The target was a DRBM domain-containing protein from Agaricomycetes.

Target sequence: MSQPSGYKMELNNYLQIRFRSTASLSWVYERVGPDHALQWTAIAYINNIEYGRGTNSQKGAAAEIAAYQTLVALSTSTS

Starting minibinder sequence: SELERIFSGMSPMELFRIIFAVKDRLEELEPDSEEAKKLRTILRILQRVIKEPAAEAQAAQAQQNQ

Backbone model:
Amino acid sequence: MSQPSGYKMELNNYLQIRFRSTASLSWVYERVGPDHALQWTAIAYINNIEYGRGTNSQKGAAAEIAAYQTLVALSTSTS
Amino acid sequence: SELERIFSGMSPMELFRIIFAVKDRLEELEPDSEEAKKLRTILRILQRVIKEPAAEAQAAQAQQNQ
């Protein structure tokens, strides 16, 4: 399964359309927990402000959760 | 409202796309125009729906690999 949700792709698309660039978006990935039960936390920043984070046993899935939260924050921000 | 029921049946991806399109259109309109007033009402409903716990559960379930 290559792209079960596509939120990271949608976030990139939105930024590209609105700002013609994804340069404002940066990602931090952190390993959490013991080596045999490793979890990944992905954190999305826009202009160095945290917009979303997610945790999952798979790095890509953590990023999808973070992207979803980022999209919600962008959607509900006051104008 | 009837719109809230319709929007609640949509996926988060569909909702994001509609929300961003409405926000973009609002930037083009005179703030006091009738279209702008209607779109702001629609936007509030969309924003309420996307923030619902059910929408968050749907996104989390879409990430589930059962």

Nothing was measured experimentally; all structures and effects on binding were computational predictions.

## Candidate 1: position 20

Substituting F to L at binder position 20 was predicted to weaken binding greatly. From helix 2, F20 had rested against target Y14, L71, L74 and S75, whereas leucine reached only Y14 and L74. The pose shifted, and binder A59 lost its contact with target Y68. Leucine was probably too small to cover the surface spanned by the ring. The starting sequence remained the working design.

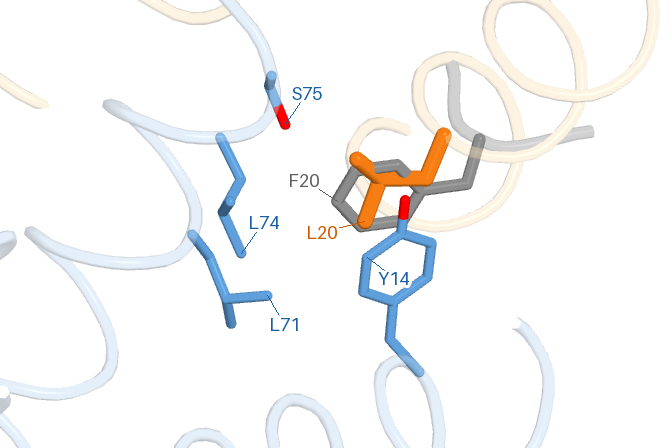
F to L at position 20, with the old side chain in gray, the new one in orange, and target Y14, L71, L74 and S75 in blue. The close-ups each come from a single predicted structure, whose polar contacts are dashed; the text counts only contacts that most of the models share.

## Candidate 2: position 50

I to M at position 50 was computed to be highly unfavorable and was discarded. In helix 3, I50 had only grazed target Y68, V72 and T76. Methionine settled against V72 and T76, but packing was lost between binder R17 and target E10, and between binder A59 and target Y68. The longer, unbranched side chain may have gained local contact at the expense of the wider fit.

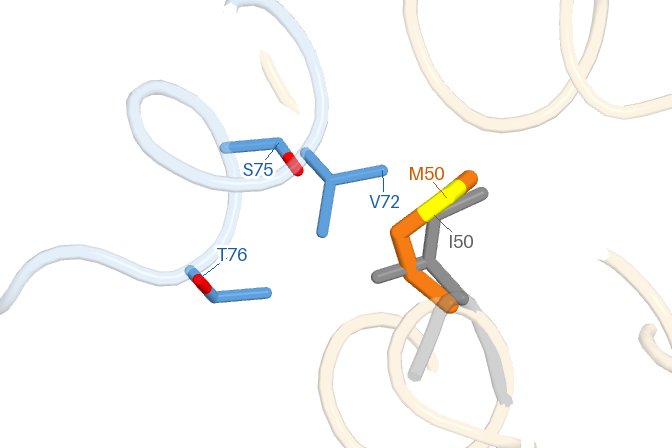
I to M at position 50, beside target V72, S75 and T76.

## Candidate 3: position 53

P to K at position 53 was predicted to boost binding, and this candidate became the working design. The helix 3 proline had made no stable target contact, and lysine merely brushed target Y68. Nearby, binder A54 gained contact with target V72, while binder A59 left Y68. Because proline disrupts helical hydrogen bonding, the benefit plausibly came from a better-seated helix.

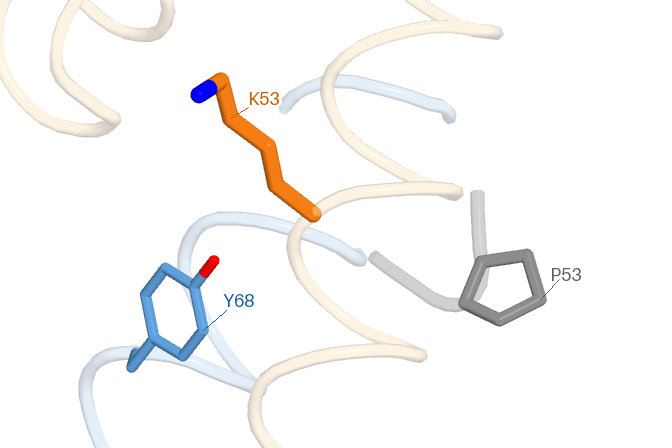
P to K at position 53 near target Y68, with the old binder overlaid on the new pose.

## Candidate 4: positions 41, 61 and 63

Together, T to P at position 41, Q to N at position 61 and Q to A at position 63 left predicted binding essentially unchanged and were not kept. All lay in helix 3. Positions 41 and 63 had no persistent target contact before or after. Q61 had skimmed target T55 and I65, and N61 skimmed only I65, so the interface changed little.

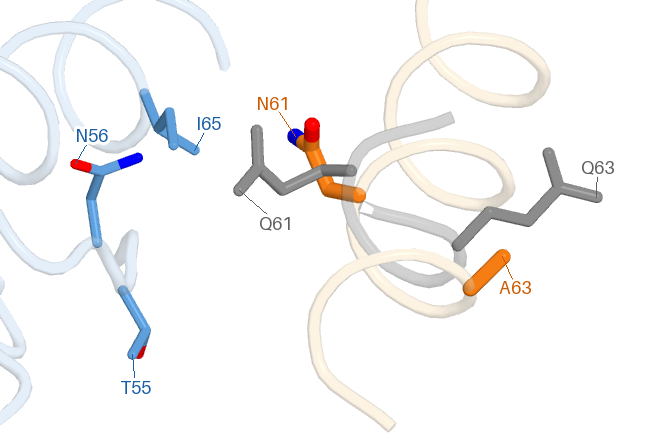
Q to N at position 61 and Q to A at position 63, with target T55, N56 and I65.

## Candidate 5: position 16

With F to Y at position 16, the candidate was expected to be a much weaker binder and was set aside. F16, in helix 2, had nestled among target Y7, Y68, L71 and V72. The variant could not be placed reliably on the target, so its contacts were unknown. One possible explanation was the cost of burying a hydroxyl group in a snug, largely nonpolar site.

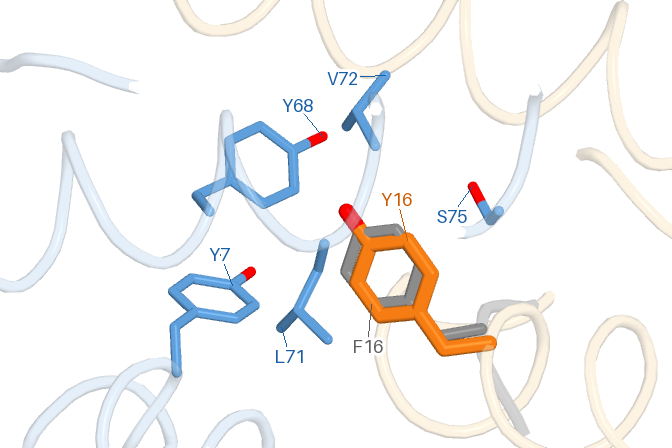
F to Y at position 16, with target Y7, Y68, L71, V72 and S75.

## Candidate 6: position 48

R to K at position 48 was computed to be neutral, and the working design stood. The substitution preserved a positive charge at a helix 3 site where neither residue steadily engaged the target. Elsewhere, binder K23 gained a hydrogen bond to the backbone of target S75, and binder R17 lost its packing against target E10, with no evident net effect.

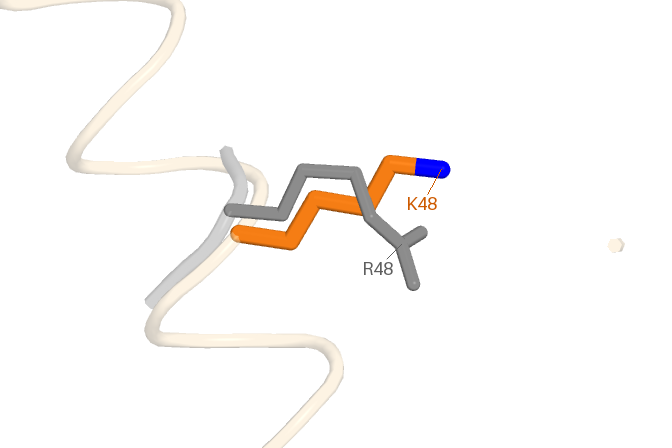
R to K at position 48, with no target residue near enough to show.

## Candidate 7: position 47

Q to N at position 47 was predicted to diminish binding and was not retained. From helix 3, Q47 had hydrogen-bonded to the backbone of target S75 and leaned on T76. Asparagine kept only the T76 contact, probably because it was a methylene too short for the bond. Binder K23 also gained a hydrogen bond to the S75 backbone and lost one to target S77.

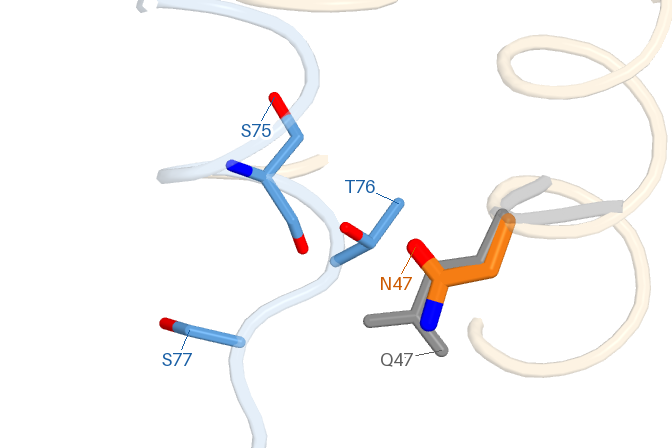
Q to N at position 47, alongside target S75, T76 and S77.

## Candidate 8: positions 16, 17 and 58

Combining F to W at position 16, R to Q at position 17 and Q to V at position 58 was computed to be very unfavorable, and none was kept. Tryptophan retained target Y7, Y68 and L71 and hydrogen-bonded to S75, but lost V72. Q17 gave up the salt bridge and packing with target E10, V58 lost a faint contact with target Q69, and binder P12 left target Y7. Crowding at position 16 and the missing charge pair were both plausible causes, but could not be separated.

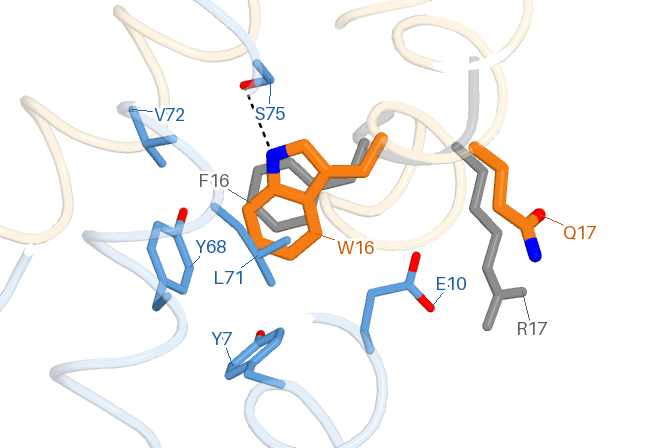
F to W at position 16 and R to Q at position 17, with target Y7, E10, Y68, L71, V72 and S75.

## Candidate 9: positions 44, 60 and 64

R to P at position 44, A to K at position 60 and Q to N at position 64 made little difference to predicted binding and were not adopted. None of these helix 3 sites held a lasting target contact in either form, which probably explained their tolerance, although proline is generally a risk to helix stability.

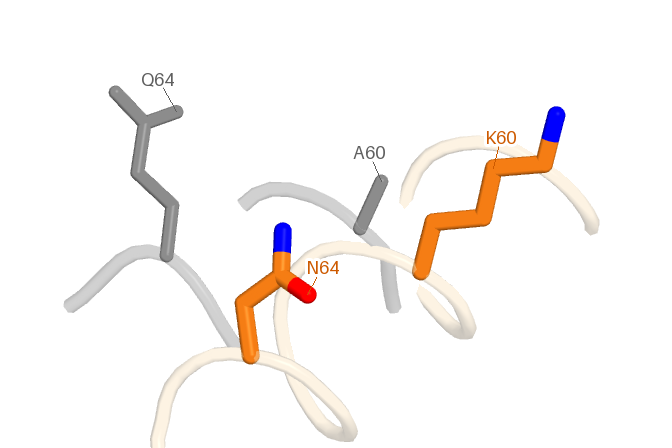
A to K at position 60 and Q to N at position 64, with no target residue close enough to draw.

## Candidate 10: positions 16, 51 and 61

F to L at position 16, K to L at position 51 and Q to N at position 61 were jointly predicted to strengthen binding, and all joined K53 in the working design. L16 met the same target residues as phenylalanine (Y7, Y68, L71 and V72), and L51 in helix 3 kept lysine's contact with target T76. N61 now sat against target I65, which glutamine had only grazed. Binder P12 lost target Y7, and binder K23 lost a hydrogen bond to target S77.

The leucines may have suited these uncharged surfaces better, but no substitution was tested alone. N61 had also appeared in candidate 4, without a net benefit.

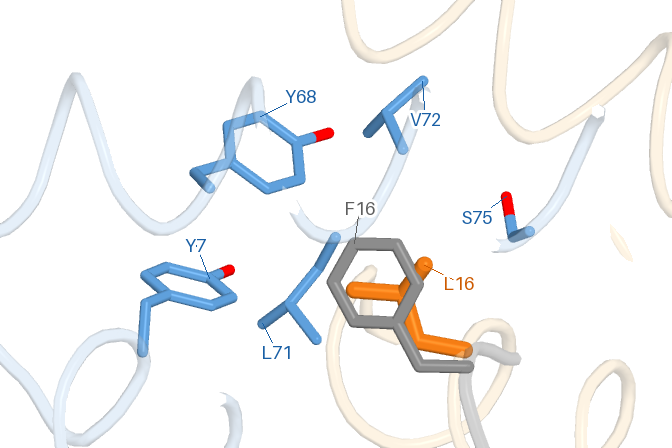
F to L at position 16, among target Y7, Y68, L71, V72 and S75.

## Candidate 11: position 12

The candidate carrying P to L at position 12 was expected to be a weaker binder, so proline stayed. In helix 2, P12 had lain against target Y68, while leucine made only glancing contact with Y7, Y68 and V72. Binder L16 also lost Y68. New hydrogen bonds from binder Q58 and N61 to Y68, and packing of binder I50 against V72, apparently did not compensate for the looser fit of helix 2.

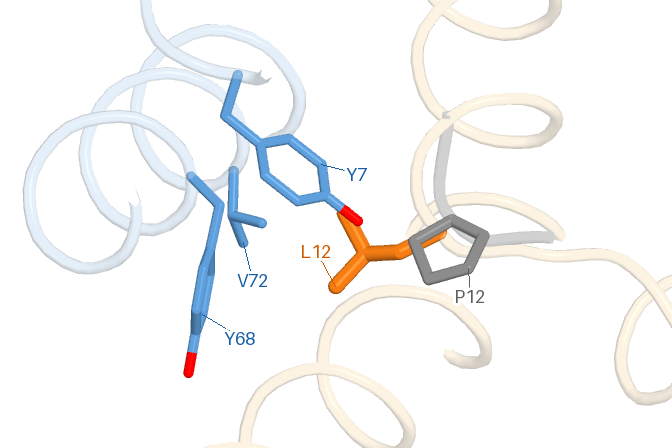
P to L at position 12, near target Y7, Y68 and V72.

## Candidate 12: positions 20, 50 and 58

F to Y at position 20, I to W at position 50 and Q to L at position 58 were predicted to diminish binding sharply and were dropped. No dependable model of the complex emerged. Previously, F20 had covered target Y14, L71, L74 and S75, I50 had lightly touched the target, and Q58 had hydrogen-bonded to target Q69. An added hydroxyl, a bulky indole or the lost amide could each have contributed.

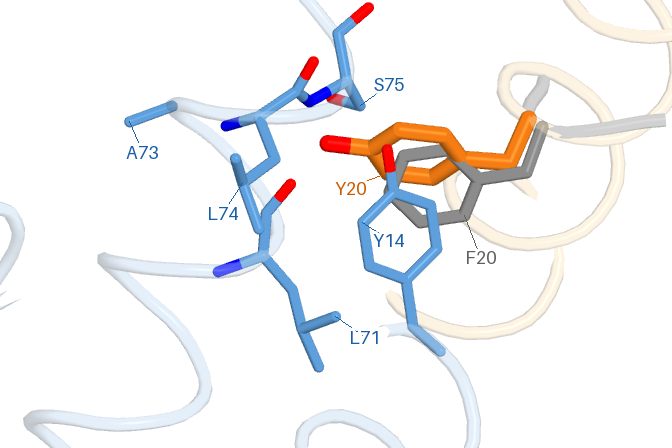
F to Y at position 20, overlaid on the earlier design's pose, with target Y14, L71, A73, L74 and S75.

## Candidate 13: position 54

A to I at position 54 had no appreciable effect on computed binding, and alanine was retained. From helix 3, isoleucine preserved alanine's contacts with target Y68 and V72 and added Q69. Binder I50 gained target V72, while binder N61 lost target I65. The site seemed to accept extra nonpolar bulk without rewarding it.

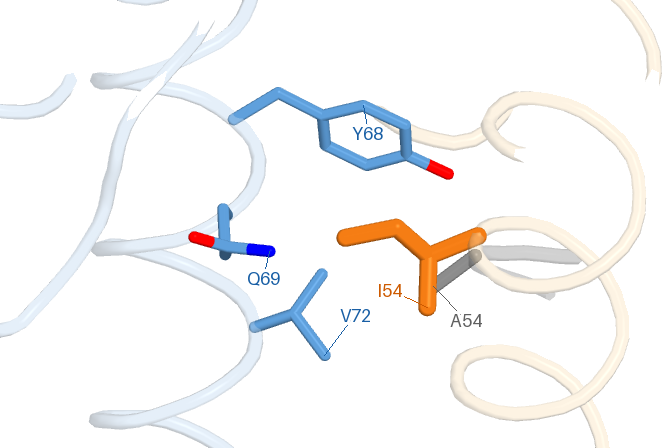
A to I at position 54, beside target Y68, Q69 and V72.

## Candidate 14: positions 17, 20 and 54

R to S at position 17, F to L at position 20 and A to V at position 54 were together predicted to weaken binding substantially and were rejected. Serine offered target E10 a hydrogen bond in place of arginine's salt bridge and packing. L20 again lost target L71 and S75, while V54 kept Y68 and V72. Binder K23 regained a hydrogen bond to target S77, and binder N61 left target I65. Candidate 1 suggested that L20 could explain much of the decline, though S17 may have added to it.

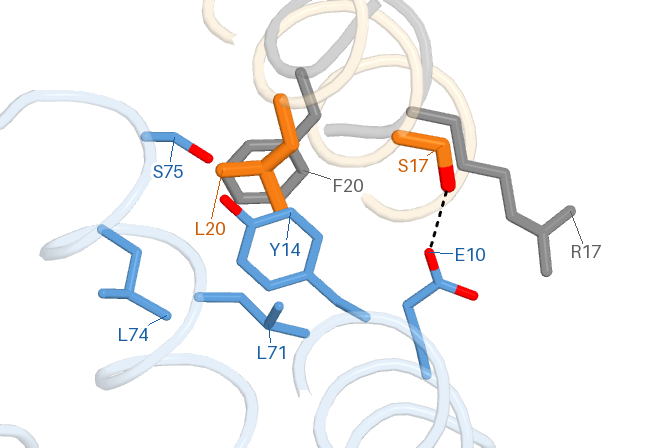
F to L at position 20 and R to S at position 17, with target E10, Y14, L71, L74 and S75.

## Candidate 15: positions 16, 23 and 54

The combination of L to F at position 16, K to R at position 23 and A to Q at position 54 was computed to be unfavorable and was not carried forward. Positions 16 and 54 kept their target partners. In helix 2, R23 preserved lysine's hydrogen bonds to the backbone of target L74 and S77 and added S75. Binder P12 regained target Y7, while binder N61 lost target I65. These modest changes did not clearly explain the result.

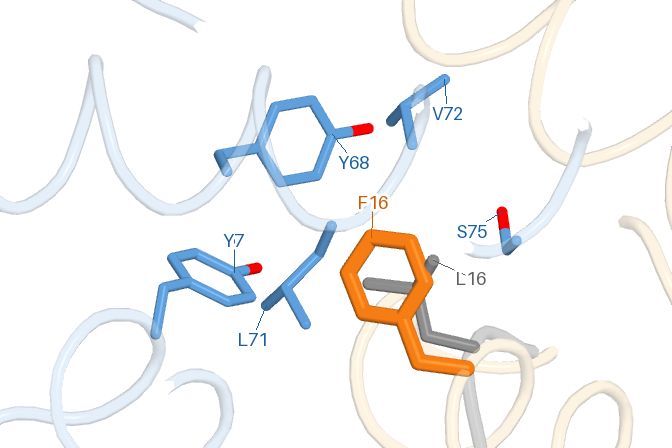
L to F at position 16, with target Y7, Y68, L71, V72 and S75.

## Candidate 16: positions 24, 34 and 58

With D to A at position 24, E to R at position 34 and Q to N at position 58, binding was expected to stay about the same, and the working design was unchanged. A24, in helix 2, lost aspartate's salt bridge to target R18, perhaps at little cost because binder E27 also paired with that arginine. In helix 3, position 34 still had no stable target contact, and N58 preserved the hydrogen bond to target Q69.

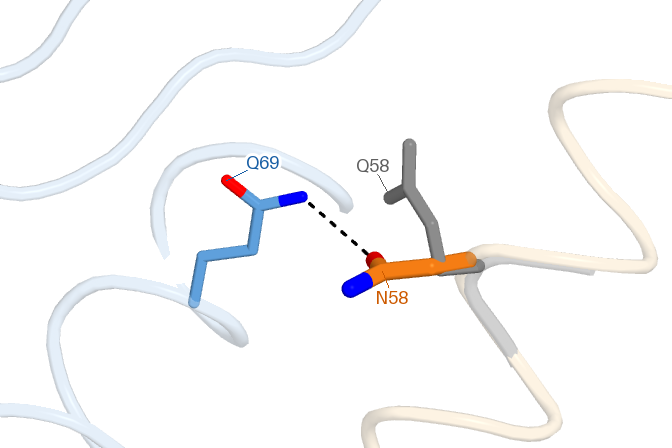
Q to N at position 58, next to target Q69.

## Final design and target preferences

Candidate 10 was the best design overall and was predicted to bind far more strongly than the start. It carried F to L at position 16, K to L at position 51, P to K at position 53 and Q to N at position 61.

Final sequence: SELERIFSGMSPMELLRIIFAVKDRLEELEPDSEEAKKLRTILRILQRVILEKAAEAQAANAQQNQ

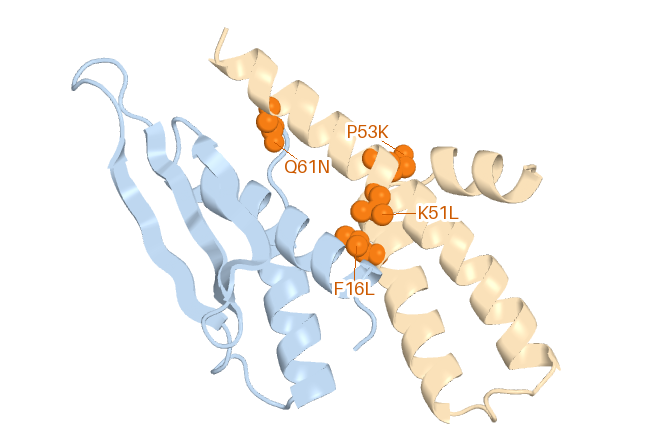
The final complex, with the target in pale blue, the binder in pale orange and side chains differing from the start as orange spheres.

The predictions favored a nonpolar face on binder helix 2, with phenylalanine at position 20 spanning target Y14, L71, L74 and S75. At position 16, facing target Y7, Y68, L71 and V72, designs with leucine fared better than those with phenylalanine, although that exchange was never isolated. Proline was preferred to leucine at position 12, and M13 and I19, never varied, completed the face.

Around it, the models favored Q47 for reaching the target backbone, which binder K23 also bonded. A positive residue at position 17 opposite target E10 probably helped, whereas D24 seemed dispensable with E27 present. Helix 3 did better with lysine than proline at position 53, and accommodated leucine at 51 and alanine or isoleucine at 54.

The predictions argued against leucine at position 20, tyrosine at 16, methionine at 50 and a shorter amide at 47. Tryptophan at 16 or 50, tyrosine at 20 and loss of R17 were also suspect, but were seen only in combinations.